Client: Which surface of bacteriophage lambda head decoration protein D does this antibody Fv cover?

Target: MAKIRVTEYSNRKEILKYDHYVSEAIVLTQANSTTVDGKKIVKAGTILPANNATAKGVVLYDVDVTNGDEVGSLVIHGFIDKSKLPVQPDSAAITALPMIKFI

Starting Fv: VH: EVQLVESGGGLVQPGGSLRLSCAASGFTFDDYFMHWVRQAPGKGLEWVASIFPKNGVTYYADSVKGRFTISADTSKNTAYLQMNSLRAEDTAVYYCARESFDIDFPGAMEYWGQGTLVTVSS VL: DIQMTQSPSSLSASVGDRVTITCRASQSIEWGLAWYQQKPGKAPKLLIYSADNLQSGVPSRFSGSRSGTDFTLTISSLQPEDFATYYCQQTYLKPPQTYTFGQGTKVEIK

The predicted pose of the binder on its target:
């Protein structure tokens, strides 16, 4: 075995259009996750609590919650690149997030 | 309409302290970056400090780190600049500014107050 | 830190002249630059954002441009009310987060 593929989840800010944002700490759970290669991942770009009028922010980076709750980062102010999102924001979510521009 | 009104400037001795206030109105105060920018007499603009009032995230210019503290009281829609260990080179007009969010590019300071003069002199 | 070097420090020009002011960033800031006008005794006024976009209410004789890390403010035909000091500011907030101004250019009328 000369090499193995390493899949890593990082603090990289791929969903940001500009590196100018404000975030808050958030506890992430399996209820917020999808299954990726047998793991429970809360994906960057996930709108929480939900992609609707209750929206409070956007998850900044992938977080692995396979083994329980983990602390992540929720963007509450800034500029998000729509082309990087796993799911596009619903119009109700955009309205609930007036200090996030999806561009 | 957006309004920013600075106050608290005056004459102070070197090593002294002064607190500046920026009273804000006409917008949701805790949703915008607020800035202090100073201008020494006959000199250019120098950024001093920034705050995001909702969660208290702050940034400082190297020239004021450890001496100045920016803060905000969201219940009063007011930003503050606490200036300690003042030096002659801190003599300036101090402006409060609000960063724009209406344009699709960050960082521009769209609204400014009238400024308040701080004089540090023996 | 990103340094913003502005030139010239001052200039004298006549009404109707084309005036050009330059600002150089010490590293790439892409399009993250604003221009401000300041008249004596007044707060600065935003003229240009994102290097080449006119702020609402700014006359069309003002324009901005970018070539790499060099940025230019142009006044195509100087008017008496354009007699002021002009500042550039980097607005591309790359870590470490700072808000850097150029040192200013004073435009005087001959």
């Amino acid at each position: 075995m000369a090499k193995i593929r390493v899949t890593e989840y990082s603090n990289r800010k791929e969903i940001l259009k500009y590196d100018h944002y404000v975030s808050e700490a958030i506890v992430l759970t399996q209820a917020n996750s999808t299954t990726v290669d047998g793991k429970k991942i809360v994906k960057a770009g996930t709108i929480l609590p939900a992609n609707n009028a209750t929206a409070k922010g956007v998850v900044l980076y992938d977080v692995d919650v396979t083994n329980g709750d983990e602390v992540g980062s929720l963007v509450i102010h800034g500029f998000i690149d729509k082309s990087k999102l796993p799911v596009q924001p619903d119009s109700a979510a955009i309205t609930a997030l007036p200090m996030i521009k999806f561009i | 309409e957006v309004q920013l009104v600075e106050s608290g400037g005056g004459l102070v001795q070197p090593g002294g302290s002064l607190r500046l206030s920026c009273a804000a109105s006409g917008f949701t105060f805790d949703d915008y970056f607020m800035h202090w920018v100073r201008q020494a007499p006959g000199k250019g603009l120098e950024w001093v400090a920034s705050i995001f009032p909702k969660n208290g995230v702050t940034y400082y210019a190297d020239s004021v780190k450890g001496r100045f503290t920016i803060s905000a009281d969201t219940s009063k829609n007011t930003a503050y600049l606490q200036m300690n260990s003042l030096r002659a080179e801190d003599t300036a007009v101090y402006y409060c500014a609000r960063e724009s969010f209406d344009i699709d590019f960050p960082g521009a300071m769209e609204y400014w107050g009238q400024g308040t003069l701080v004089t540090v002199s023996s | 830190d990103i340094q913003m070097t502005q030139s010239p420090s001052s200039l004298s020009a006549s009404v109707g002249d084309r005036v050009t002011i330059t600002c150089r960033a010490s590293q790439s800031i892409e399009w993250g630059l604003a221009w401000y006008q300041q008249k004596p005794g007044k707060a600065p006024k935003l003229l240009i954002y994102s290097a080449d976009n006119l702020q609402s209410g700014v006359p069309s004789r003002f324009s901005g441009s970018r070539s790499g890390t060099d940025f230019t403010l142009t006044i195509s035909s100087l008017q008496p009310e354009d007699f002021a000091t002009y500042y550039c500011q980097q607005t591309y907030l790359k870590p470490p987060q700072t808000y850097t101004f150029g040192q200013g250019t004073k435009v005087e009328i001959k």

Consultant: It covers a patch of strands and neighbouring loops, where aromatic and aliphatic side chains lie among charged ones. All structures here, and all verdicts on whether binding rises, falls or holds, are computed rather than measured. Numbering is sequential along each chain; binder residues carry VH or VL, and the others are the target's.

At the start, CDR-H3 lays VH F101 against H77, G78, F79, M99, I100 and K101, while VH D104 forms a salt bridge with K101.

Client: What happens with VH D31E, VH F101L, VH D104E and VL P95I?

Consultant: Predicted binding is much weaker. The swaps shrink the ring at VH 101, lengthen the acids that meet M99 and K101, and replace a proline resting on D19. The design has no reliable pose, so its new contacts are unknown.

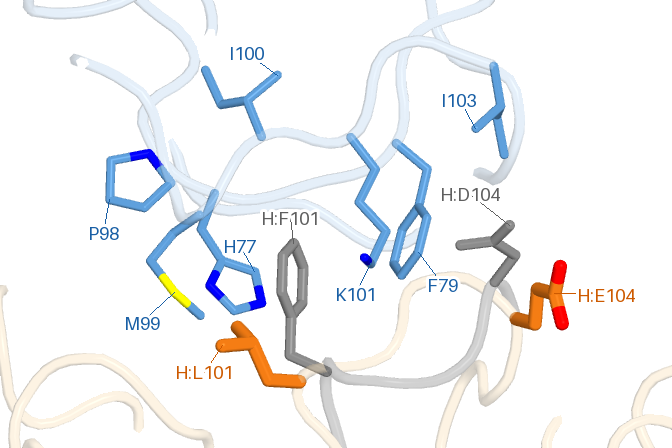
VH F101L and VH D104E overlaid on the earlier pose near F79, M99 and K101, with old side chains gray, new ones orange and target residues blue. Throughout, dashed lines are the polar contacts of just the one model drawn; the description keeps to bonds found in a majority of the models.

Client: And VH D31L, VH E99T, VH D102E and VH P106S?

Consultant: This design scores far below the start. Originally VH E99 hydrogen-bonds to H20, and VH P106 nestles against Y18, H20 and F79. Threonine may not reach H20, and serine may loosen the loop, but there is no dependable structure to check against.

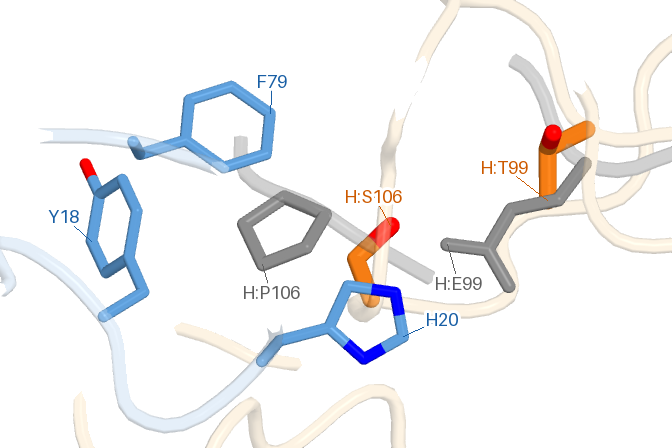
VH P106S and VH E99T overlaid on the earlier pose beside Y18, H20 and F79.

Client: What about VH D31I, VH F52L, VL L93Y and VL K94W?

Consultant: The predicted effect is large and positive, making this the best design so far. In CDR-H1, VH D31 touches M99 and makes a backbone hydrogen bond to H77; isoleucine instead lies against P98 and M99, plausibly a better match for that nonpolar pair. In CDR-H2, VH L52 meets H77 and M99, where phenylalanine meets V22 and H77.

In CDR-L3, VL K94 has no stable contact, whereas tryptophan covers D19 and H20 and hydrogen-bonds to the Y21 backbone. VL Y93 gives up leucine's contact with H20. Elsewhere, VH K54 gains M99, VH N55 gains I76 and VH V57 gains V22, while VH Y32 leaves M99. All four swaps carry forward, and none can be credited alone.

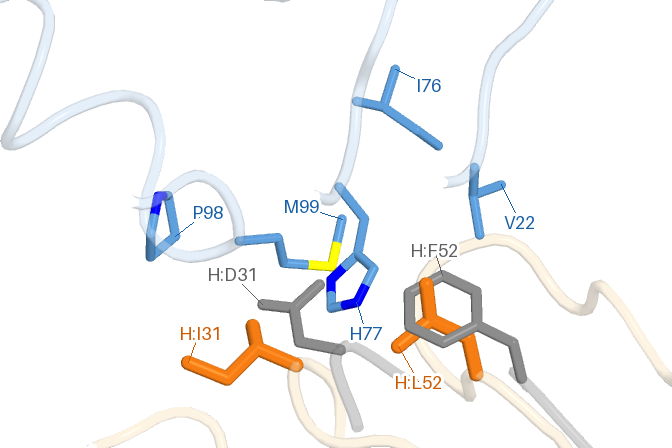
VH F52L and VH D31I with V22, I76, H77, P98 and M99.

Client: How do VH F101G, VH D104P, VL W94K and VL Q97E fare?

Consultant: They rank far worse than the best design so far. Together they remove the ring against F79 and M99, the acid paired with K101, and the tryptophan over D19 and H20. Any of these losses could matter, and no convincing pose emerges.

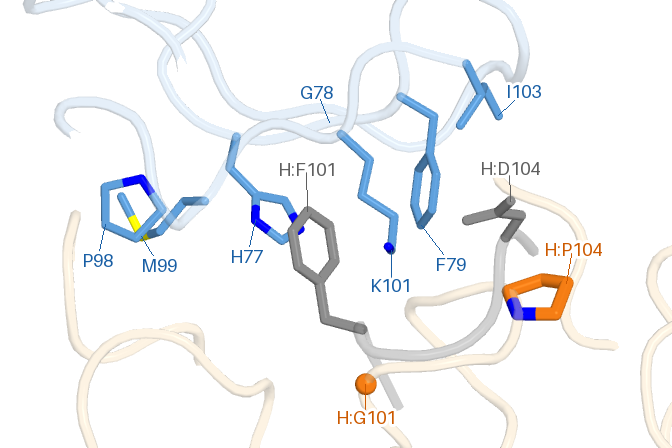
VH F101G and VH D104P superposed on the earlier pose near H77, F79, K101 and I103.

Client: What does VH V57T do?

Consultant: It is predicted to be beneficial, and it joins the best design so far. This CDR-H2 position rests on V22 both before and after, so the contacts do not explain the gain. Threonine keeps valine's branched shape while replacing a methyl with a hydroxyl, which might suit a partly exposed site.

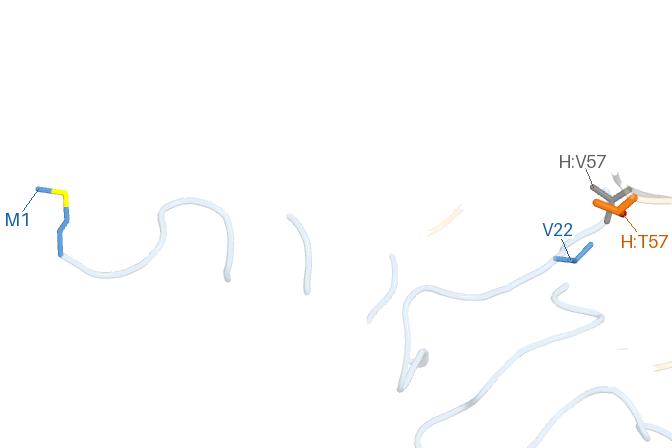
VH V57T with M1 and V22.

Client: How about VH I31D, VH P106F, VL Y93L and VL W94G?

Consultant: Predicted binding is far weaker. Charge returns beside P98 and M99, a bulky ring replaces the compact proline at Y18, H20 and F79, and glycine removes the side chain spanning D19 to Y21. The Fv cannot be placed with confidence, so the cause stays open.

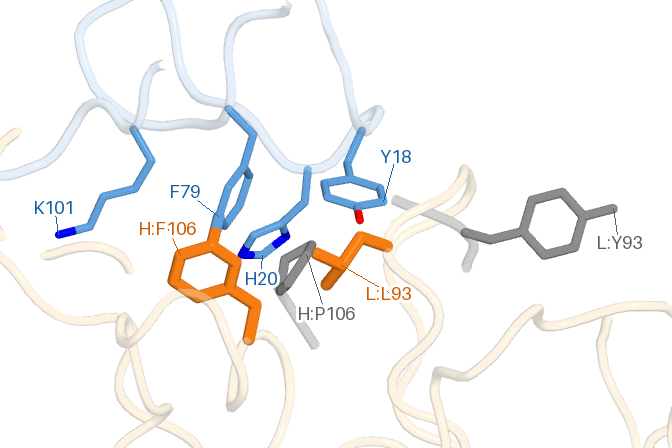
VH P106F and VL Y93L with Y18, H20, F79 and K101.

Client: And VH F33P, VH S100E, VH F101I and VL W94Q?

Consultant: That combination is predicted to be strongly deleterious. It removes aromatic rings from across the interface: VH F33 on V22 and H77, VH F101 on the patch around F79, and VL W94 on the H20 loop. Lost packing is a reasonable guess, although the new arrangement is uncertain.

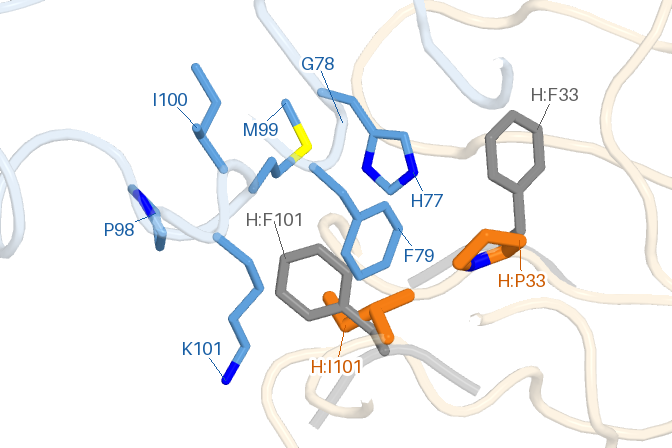
VH F101I and VH F33P overlaid on the earlier pose near H77, F79 and M99.

Client: What follows from VH S100E, VH F105Y, VL W94H and VL Y99S?

Consultant: The design scores far below the best so far. VL H94 still touches H20 but lacks tryptophan's contacts with D19 and Y21, including the backbone hydrogen bond. VL S99 loses tyrosine's hydrogen bond to H20, and VH E100 loses serine's faint contact with F79.

VH Y105 stays on Y18 and adds a backbone hydrogen bond. VH D104 also bonds to Y18, but gives up I103 and its salt bridge, with K101 pairing with VH D102 instead. These gains apparently do not offset the losses.

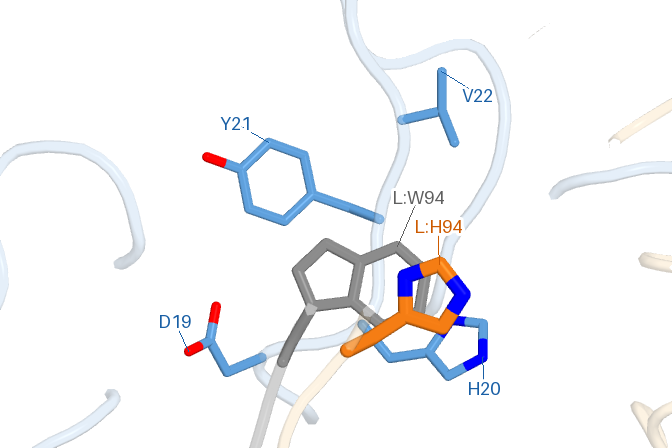
VL W94H with D19, H20, Y21 and V22.

Client: What is the prediction for VH T57R, VH S100Y, VH D104K and VH P106V?

Consultant: A large negative effect. Lysine replaces the acid facing K101, which could turn attraction into repulsion. Arginine also brings bulk and charge to the V22 contact, and the proline against Y18 is gone. Without a trustworthy pose, these remain possibilities.

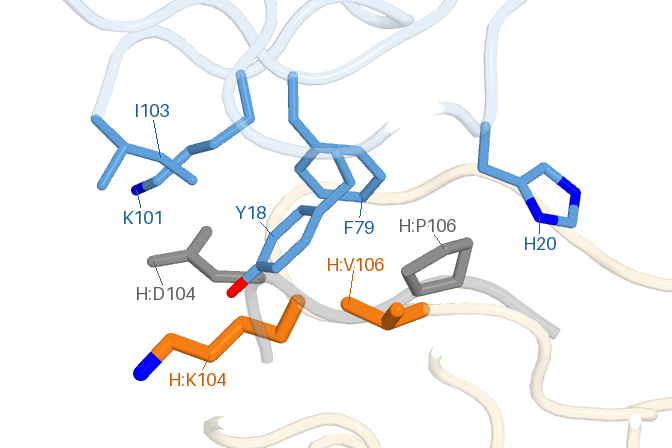
VH P106V and VH D104K with Y18, H20, F79, K101 and I103.

Client: And for VH I31P, VH F33I, VH N55D and VH P106S?

Consultant: This design ranks much worse. The swaps alter the residues meeting P98 and M99, V22 and H77, I76, and the Y18 region, respectively. An acid beside nonpolar I76 may be costly, and moving prolines may reshape the loops, but the new contacts are unresolved.

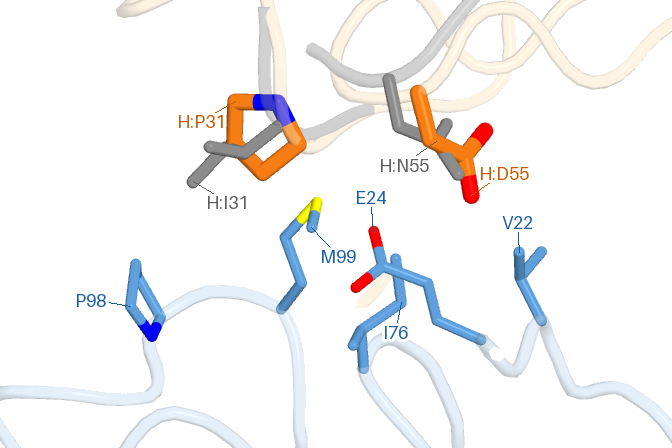
VH N55D and VH I31P superposed on the earlier pose near E24, I76, P98 and M99.

Client: Where do VH L52F, VH F101A, VH D104I and VH P106F land?

Consultant: Far below the best design so far. Alanine can hardly cover the surface under VH F101, and isoleucine cannot form a salt bridge with K101. Rings added at the other two positions do not rescue the design, which finds no settled pose.

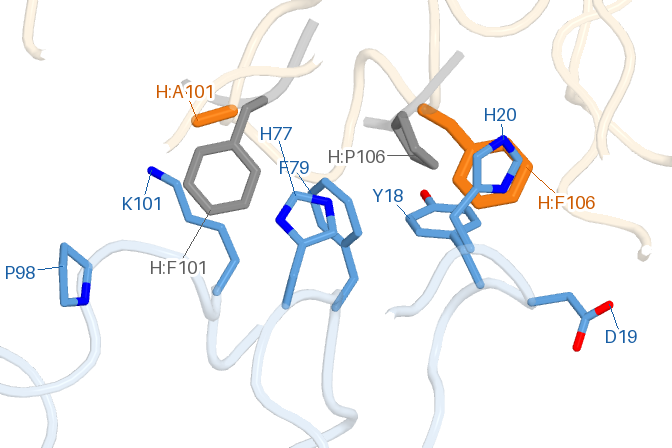
VH F101A and VH P106F overlaid on the earlier pose near Y18, H20, H77 and F79.

Client: What about VH D104V alone?

Consultant: Predicted binding is much weaker. Aspartate pairs with K101 and lies against I103; with valine, no reliable complex is predicted. Because this swap is isolated, it shows that the position matters. A nonpolar side chain might suit I103, so the missing charge is a likely cause.

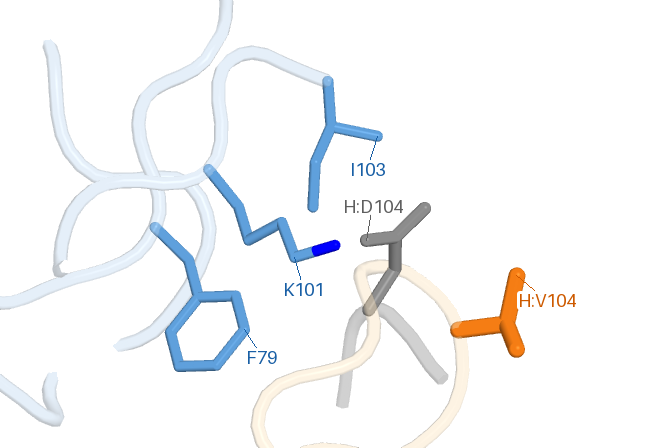
VH D104V overlaid on the earlier pose beside F79, K101 and I103.

Client: And VH I31R alone?

Consultant: It is predicted to be highly deleterious. Isoleucine sits against P98 and M99, while the arginine design has no credible pose. A long, charged side chain probably fits this nonpolar spot poorly.

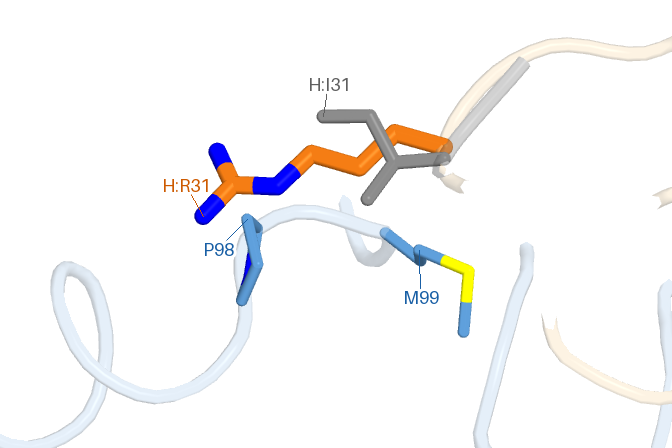
VH I31R superposed on the earlier pose beside P98 and M99.

Client: How do VH L52P, VH F101V, VL Y93E and VL Y99R compare?

Consultant: They rank far worse. Proline replaces the leucine on V22, H77 and M99, valine offers less surface than VH F101, and arginine replaces the tyrosine bonded to H20. The resulting placement is too uncertain to say which matters most.

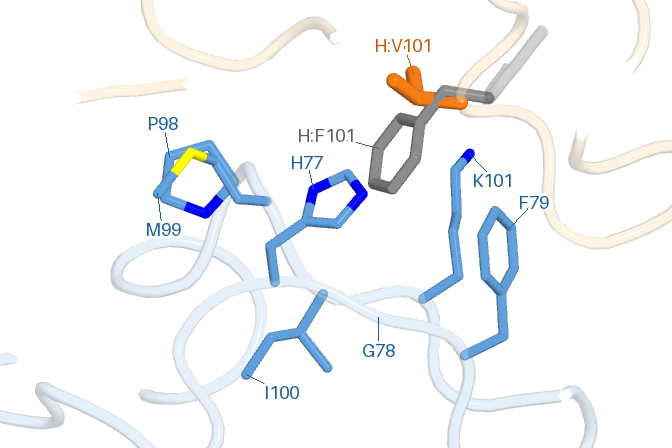
VH F101V overlaid on the earlier pose near H77, F79, M99 and K101.

Client: What happens with VH L52F, VH E99D, VL Y92H and VL Y93R?

Consultant: The predicted effect is strongly negative. VH F52 keeps leucine's partners, VH D99 turns a marginal contact with H20 into packing and a hydrogen bond, and VH F101 gains a backbone hydrogen bond to K101. VL H92 now grazes D19, while VL R93 loses a slight touch on H20.

However, VH I31 loses P98, VH D104 loses I103, and VL Y99 loses its bond to H20. Swaps can thus disturb unchanged residues, though these mixed changes do not readily explain so large a drop.

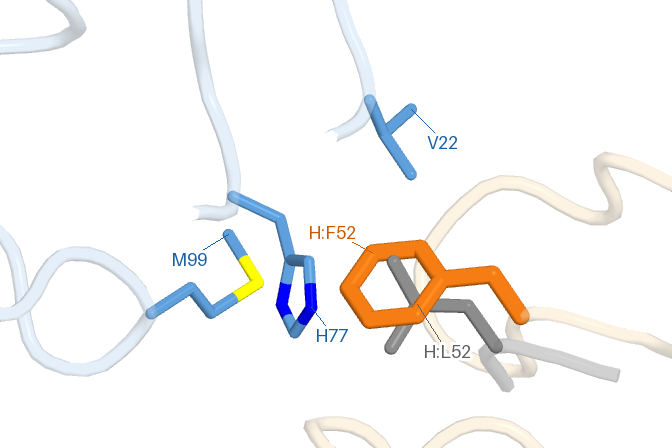
VH L52F with V22, H77 and M99.

Client: And VH I31T, VH N55D, VH T57W and VL Y92L?

Consultant: Predicted binding is far weaker. More polar residues replace those on P98, M99 and I76, and tryptophan may crowd V22, where threonine fits. VL Y92 has no stable contact to lose. No clear pose is available to test these ideas.

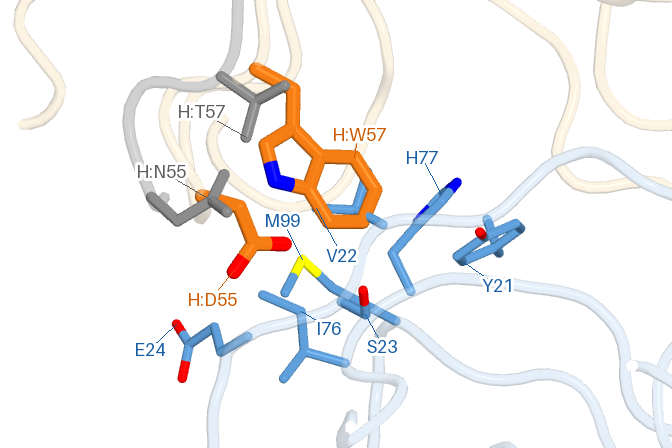
VH T57W and VH N55D overlaid on the earlier pose near V22, E24 and I76.

Client: Which design is best overall?

Consultant: The one carrying VH D31I, VH F52L, VH V57T, VL L93Y and VL K94W. It ranks far better than the start, and its interface is predicted with confidence.

Final Fv: VH: EVQLVESGGGLVQPGGSLRLSCAASGFTFDIYFMHWVRQAPGKGLEWVASILPKNGTTYYADSVKGRFTISADTSKNTAYLQMNSLRAEDTAVYYCARESFDIDFPGAMEYWGQGTLVTVSS VL: DIQMTQSPSSLSASVGDRVTITCRASQSIEWGLAWYQQKPGKAPKLLIYSADNLQSGVPSRFSGSRSGTDFTLTISSLQPEDFATYYCQQTYYWPPQTYTFGQGTKVEIK

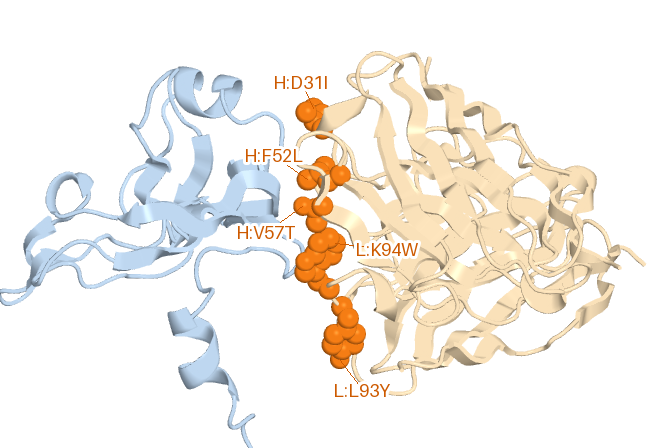
The whole final complex, with the target pale blue, the binder pale orange and side chains that differ from the start as orange spheres.

Client: What does this target want from a binder?

Consultant: The predictions favor nonpolar packing across V22, H77, F79, P98 and M99, using aliphatic VH I31 and VH L52 and aromatic VH F33 and VH F101. Alongside, small polar VH T57 and VH N55 meet V22 and I76, and acidic VH D104 pairs with K101. On the loop from Y18 to Y21, they favor the rings of VH F105 and VH P106, plus aromatics that can hydrogen-bond, VL W94 and VL Y99.

Single swaps give the clearest guidance: prefer threonine to valine at VH 57, and avoid valine at VH 104 and arginine at VH 31. Grouped swaps suggest, less certainly, avoiding smaller side chains at VH F101 or VL W94, replacement of VH P106, and loss of the hydrogen bond from VL Y99 to H20.